# Fitting a Minibinder to the Helices of FliS

A tryptophan sits among leucines, a valine and a phenylalanine on the surface of FliS, the flagellar secretion chaperone of Thermovirga. Two helices of a 94-residue minibinder meet over its broad ring.

The target sequence: MAGNDKDIRNMYLMQEILTAPKEKLLLITYRIAIGACQRAVEAIEKKDHEEANHEIKTAQQAIRELRFALRTEEGGEWAEQLGRLYDFMYAHLVEANVEKNSQKVQEIQRLLQELLSAWEEVFHKLEQENKVSVARELVGGGLNISG

The starting binder: MSKKSEEEREEEAFEINEEILKKLRKLKKKLNKDDDDDEEEEEAAKAALSLFYAQIGADDDEEDDERFRAILSFIVKAAKNGYLDDDEEEEEEE

Computed backbone of the complex, before any changes:
């Protein structure tokens, strides 16, 4: 009776992704990285080096997408710092993969989880209050065309 | 060729993470409207808003759409490879 659940679930998942607003796509990217870190830790502990390598590279690719979506030109000092944080995460995972060091992967997983939780709270508030455009006006500073 | 130790890079990253978290908390606090308006809190909230724009991008900007097209492509690929699924259900068919 529930034999088609995976097909239906895939259809809902893909529709959700294709229609998601940018902040949800960001959060999904974080969740992919975190899940890959978790699986990498488990693979390292089982000494499954092929799986560990695949999962670490998936986390790295997610982090790389976050890094390339980040516009440091417009975000000021703290956007540059966030970019440095993403760069660190990537490099730390290279070392974790070479060493098969699950503790280093767990450190990156924790950093990602903390950022995810903070972004979720801010994004949820902005959506709830429809304040995304208000937030833009606070940063934009009045590049308004008055004609 | 600088030889930064892993410990120095780790400490720098943790400090950056804490500062970013503080900025995001200050933005959340300002959005709750219960507070005011310390100059320091307002500067932190502005920094957090700048992070928001840097990461998410502006509305209707073609460059931001291209960046999120790359994110979308990555997510679709990950979903097709099962990274968003529950592994237990996939393997637990009887």
């Amino acid at each position: 009776m529930a034999g088609n659940d995976k097909d239906i679930r895939n259809m809902y998942l893909m529709q959700e992704i294709l229609t998601a607003p940018k902040e949800k796509l960001l959060l999904i990217t974080y969740r992919i990285a975190i899940g890959a870190c978790q699986r990498a830790v488990e693979a390292i502990e089982k000494k499954d080096h092929e799986e560990a390598n695949h999962e670490i590279k998936t986390a790295q690719q997610a982090i790389r997408e976050l890094r390339f979506a980040l516009r440091t030109e417009e975000g000021g000092e703290w956007a540059e710092q966030l970019g440095r944080l993403y760069d660190f995460m990537y490099a730390h995972l290279v070392e974790a993969n070479v060493e098969k060091n699950s503790q280093k992967v767990q450190e990156i997983q924790r950093l990602l989880q903390e950022l995810l939780s903070a972004w979720e709270e801010v994004f949820h508030k902005l959506e709830q209050e429809n304040k995304v455009s208000v937030a833009r006006e606070l940063v934009g500073g009045g590049l308004n065309i008055s004609g | 060729m600088s030889k930064k130790s892993e410990e120095e890079r780790e400490e720098e990253a943790f400090e950056i993470n804490e500062e970013i978290l503080k900025k995001l908390r200050k933005l959340k606090k300002k959005l709750n409207k219960d507070d005011d308006d310390d100059e320091e809190e307002e500067e932190a909230a502005k920094a957090a808003l700048s992070l928001f724009y840097a990461q998410i991008g502006a509305d209707d900007d073609e460059e931001d759409d291209e960046r999120f097209r790359a994110i979308l492509s990555f997510i679709v690929k990950a979903a097709k490879n099962g990274y968003l699924d529950d592994d237990e259900e996939e393997e637990e068919e009887e």

The tryptophan is target W119, touched by binder helices 1 and 2. Helices 3 and 4 extend the interface toward target I17 and I32. Every structure and change in binding described here comes from computation, and none has been measured.

## Round 1: N17F and F74I

Binder N17, in helix 1, rests on target L85 and L111 and hydrogen-bonds to E114. Binder F74, in helix 3, lies against target T29, I32, Q61, A62 and E65. Together, the mutations lower predicted affinity and are dropped.

F17 reaches target L115 but gives up the hydrogen bond, I74 makes no lasting contact, and the binder shifts. Isoleucine may be too short to replace the ring, though either mutation could be responsible.

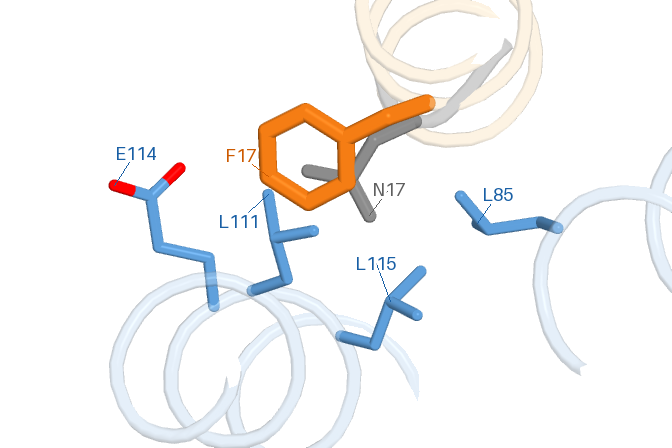
N17F beside target L85, L111, E114 and L115, with the old side chain gray, the new one orange and target residues blue. In every panel, a dashed line is a polar contact in that particular model; some don't hold up in repeat predictions, and the text doesn't count them.

## Round 2: L49E and Q55M

In helix 2, L49 has no regular partner. Q55 touches target L26, L70, Y86 and W119, hydrogen-bonding to Y86 and the L66 backbone. Relative to the best design so far, the variant is predicted to bind about the same, and it is not kept.

M55 lies against target L26, L82 and W119 without those bonds, while E49 remains unengaged. Nonpolar burial may compensate for the lost polar interactions.

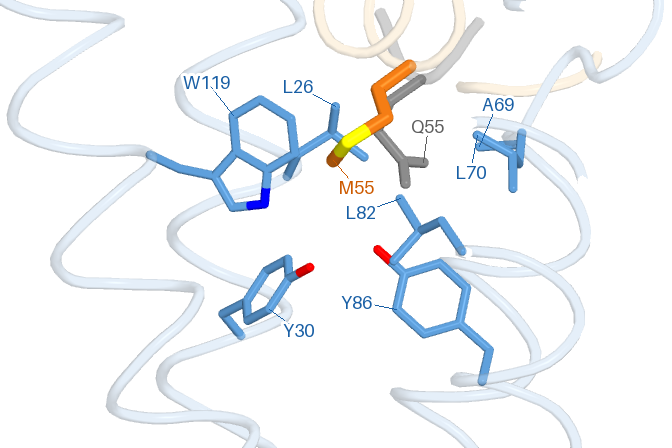
Q55M among target L26, L70, L82, Y86 and W119.

## Round 3: R9L and K28A

In helix 1, binder R9 leans on target F88 and forms a salt bridge with E95, while binder K28 pairs with target E121. The change is predicted to be roughly neutral for binding and is set aside.

L9 only grazes target F88, and A28 meets target E121 and V122. The salt bridges disappear, suggesting that they add little, as is common where water competes for charges.

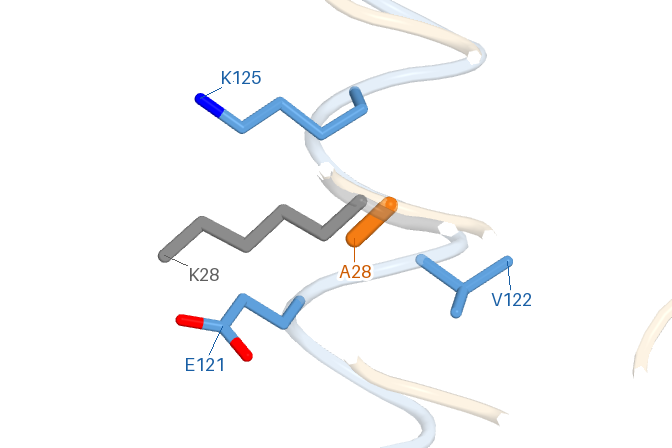
K28A near target E121, V122 and K125.

## Round 4: L24R and E93R

L24, in helix 1, nestles against target A118, W119 and V122, whereas E93, in the binder's tail, has no stable contact. Judged against the best design so far, the variant's modelled hold is far looser, and it is discarded.

No reliable bound arrangement emerges, so new contacts cannot be read. The likeliest cause is a long, charged arginine forced into a hydrophobic patch, although E93R is not tested separately.

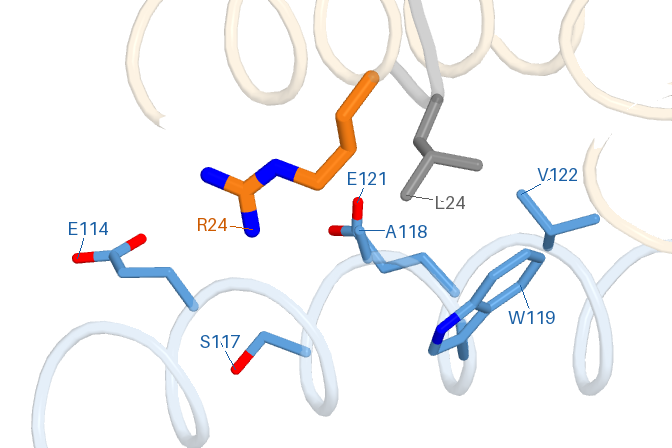
L24R with target A118, W119, E121 and V122.

## Round 5: F52M and E88A

F52, in helix 2, contacts target W119, F123 and L126. E88, in helix 4, has no consistent partner. The pair raises predicted affinity, and both mutations are carried forward.

M52 keeps the same neighbours, and A88 brushes target R9. Flexible methionine may settle more easily among the aromatic rings, or removing the acid may help; this round cannot distinguish the two.

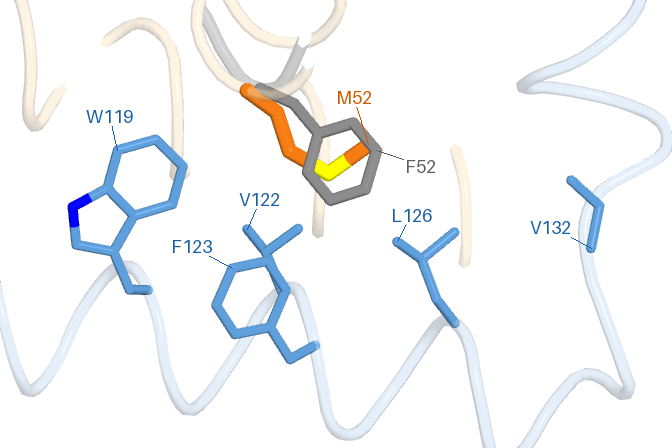
F52M against target W119, F123 and L126.

## Round 6: D64A and E91G

D64, in helix 3, forms a salt bridge with target R71, and E91, in helix 4, now forms one with target R9. The variant is predicted to bind better than the best design so far and takes its place.

A64 rests against target K22, while G91 has no lasting contact. Binder E63 gains packing against target R71, and binder F68 against target L26 and A69. Closer seating of helix 3 may outweigh the lost bridges, though neither mutation is isolated.

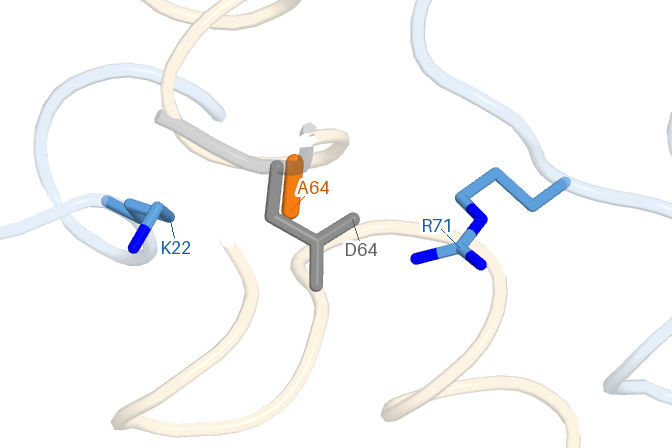
D64A with target K22 and R71.

## Round 7: D37L

D37 lies in the loop after binder helix 1, with no persistent target contact. The change helps predicted binding and is retained.

L37 finds no partner either, so the contacts do not explain the gain. An effect on loop shape or overall charge is possible.

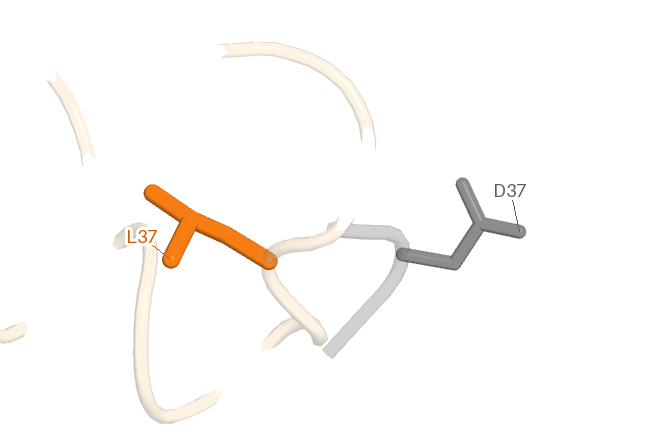
D37L, with the old binder laid onto the new pose and no target residue near enough to draw.

## Round 8: L21K and L72R

L21, in helix 1, touches target E114 and L115, and L72, in helix 3, touches target I17 and L18. The variant's computed hold is neither clearly firmer nor looser, so the best design so far stands.

K21 trades contact with target L115 for a salt bridge to E114. R72 keeps its neighbours, adds target L25, and hydrogen-bonds to the backbone of target I17, L18 and A20. These bonds may merely repay the cost of stripping water from the new charges.

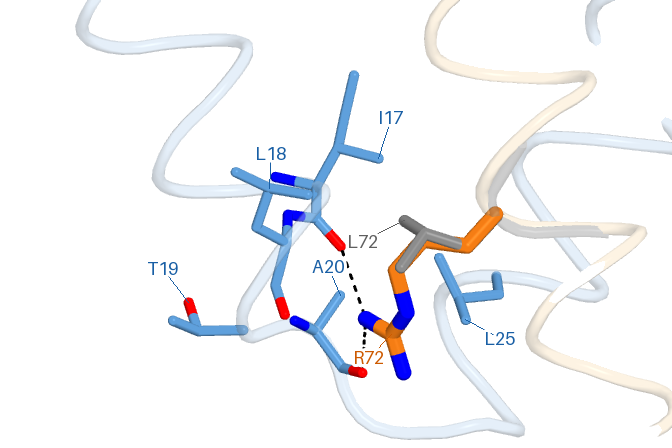
L72R beside target I17, L18, A20 and L25.

## Round 9: E19N and Y53E

E19, in helix 1, lies against target W78, while Y53, in helix 2, skims target R71. The mutations leave expected affinity essentially unchanged and are not adopted.

N19 still meets target W78, and E53 has no steady partner. The tryptophan contact apparently does not require an acid.

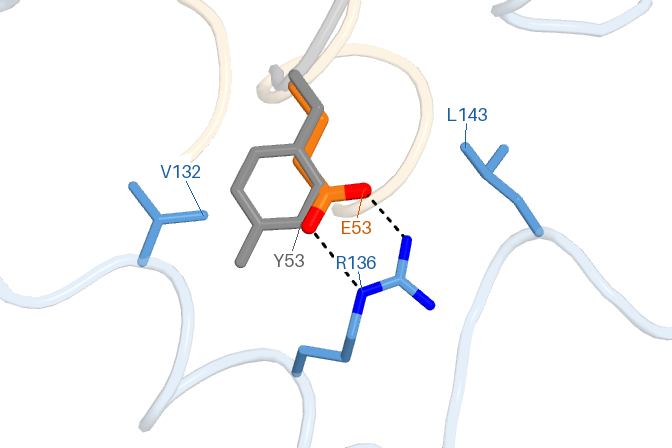
Y53E with target V132, R136 and L143.

## Round 10: A58S

A58, in the loop after binder helix 2, lightly touches target K22. Compared with the best design so far, the variant is expected to bind much the same, and alanine stays.

S58 makes no sustained contact, so its hydroxyl presumably has little to offer the interface.

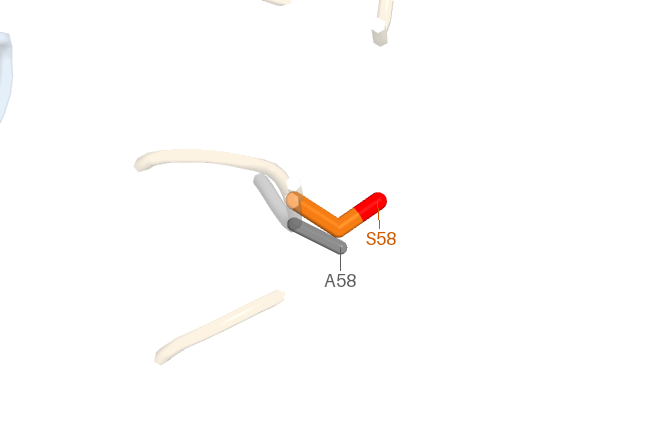
A58S, with no target residue close enough to show.

## Round 11: R25K and A47I

R25, in helix 1, does not engage the target consistently, and A47, in helix 2, just reaches target W78. The change is about neutral for modelled binding and is left behind.

I47 sits more fully against target W78, while K25 remains free. Covering more of this ring seems to bring little benefit.

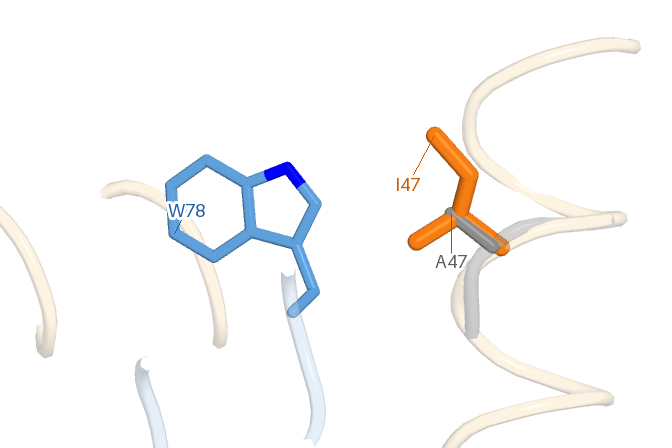
A47I next to target W78.

## Round 12: V76L

V76, in helix 3, contacts target M14. Against the best design so far, the variant's predicted grip is hardly different, and valine remains.

L76 spans target M14 and I17. Binder L72 and I75 already cover that isoleucine, which may make the extra reach redundant.

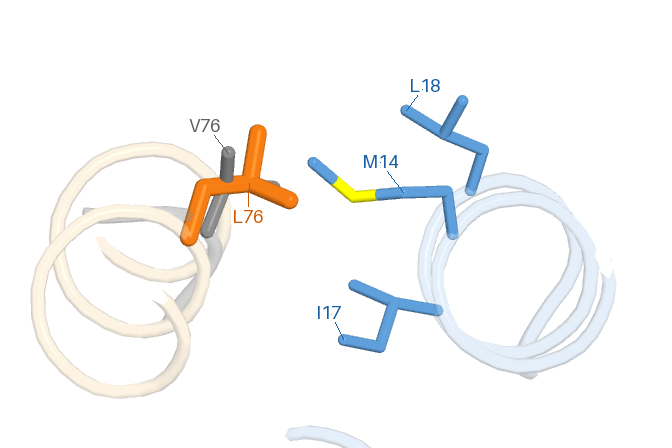
V76L near target M14, I17 and L18.

## Round 13: A79L

A79, in helix 3, grazes target L13, M14 and I17. The mutation keeps computed affinity about where it was and is not retained.

L79 makes fuller contact with target L13 and M14. This patch appears to accommodate bulk without rewarding it.

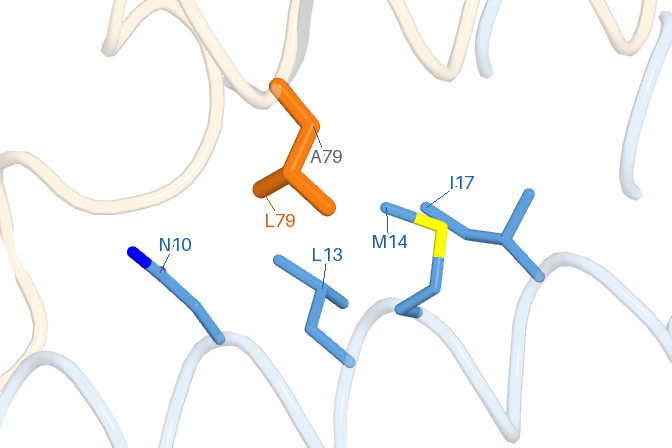
A79L with target N10, L13, M14 and I17.

## Round 14: E19N and A79L

These mutations return in combination, replacing the glutamate on target W78 and the alanine beside target L13, M14 and I17. The variant is predicted to bind about as well as the best design so far, which stays.

N19 and L79 repeat their earlier contacts, while binder L84 loses target L13. One leucine may simply be taking over from another.

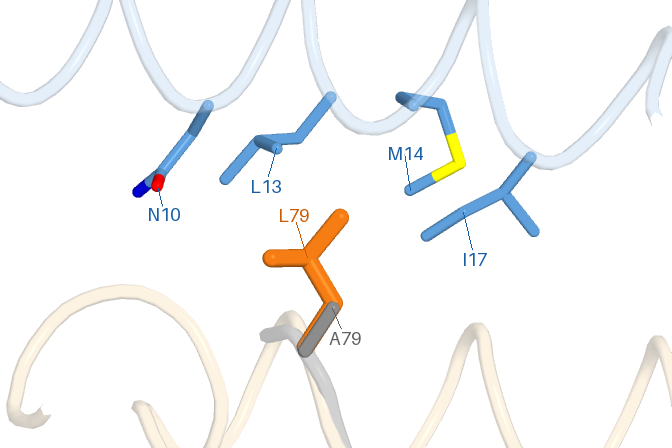
A79L in the double mutant, beside target N10, L13, M14 and I17.

## Round 15: Y53E and F74Y

Binder Y53 brushes target R71, and binder F74 occupies the surface formed by target T29, I32, Q61, A62 and E65. The change is predicted to be close to neutral and is not kept.

E53 skims target R71 and V132. Y74 retains the ring's contacts except target T29. Set beside round 1, this suggests that an aromatic ring suits the site better than a short, branched chain.

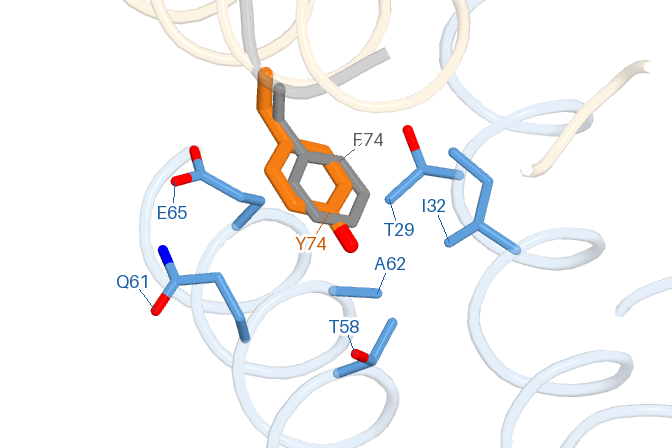
F74Y among target T29, I32, Q61, A62 and E65.

## Round 16: L24I and E92K

Binder L24 touches target A118, W119 and V122, and E92, in the tail, forms a salt bridge with target R9. The variant's modelled hold is neither appreciably firmer nor looser, and it is passed over.

I24 keeps target A118 and W119 but loses V122, while K92 only grazes target R9. Unlike arginine, isoleucine preserves the nonpolar character of position 24, which probably explains the tolerance.

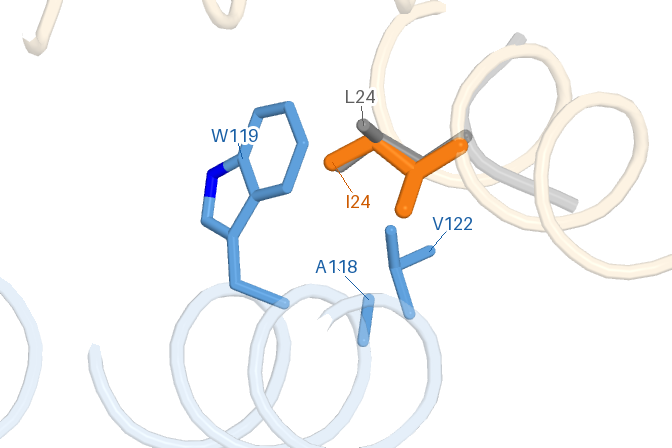
L24I against target A118, W119 and V122.

## The resulting design

The best design overall carries D37L, F52M, D64A, E88A and E91G, and is predicted to bind far better than the start.

Its sequence: MSKKSEEEREEEAFEINEEILKKLRKLKKKLNKDDDLDEEEEEAAKAALSLMYAQIGADDDEEADERFRAILSFIVKAAKNGYLDDDAEEGEEE

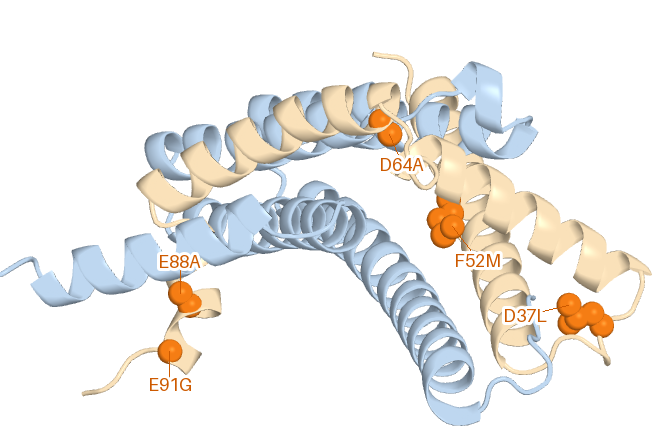
The final complex, with the target pale blue, the binder pale orange and side chains that differ from the start as orange spheres.

## What FliS wants from a binder

The predictions favor a broad nonpolar interface. Binder L24 and M52 meet target W119, binder I20 and L51 cover target L82, and binder F68, I71 and I75 gather around target L25. Position 24 accepts leucine or isoleucine, position 52 suits methionine, and position 74 accepts phenylalanine or tyrosine. Arginine at 24 and the combination of N17F with F74I are best avoided. All these side-chain preferences are inferred from paired mutations.

Polar contacts persist in the model, including binder N17 with target E114, binder D61 and E63 with target R71, and binder D65 with target K22. Others, such as the hydrogen bonds of binder Q55 and the salt bridge of binder K28, appear replaceable. Extra bulk at binder positions 47, 76 and 79 brings no clear predicted gain.

The predictions also favor leucine at binder position 37 and small, uncharged residues at 64, 88 and 91. Every retained round removes an acid from this very acidic binder, but so do the neutral rounds with E19N and E92K, so location probably matters along with charge.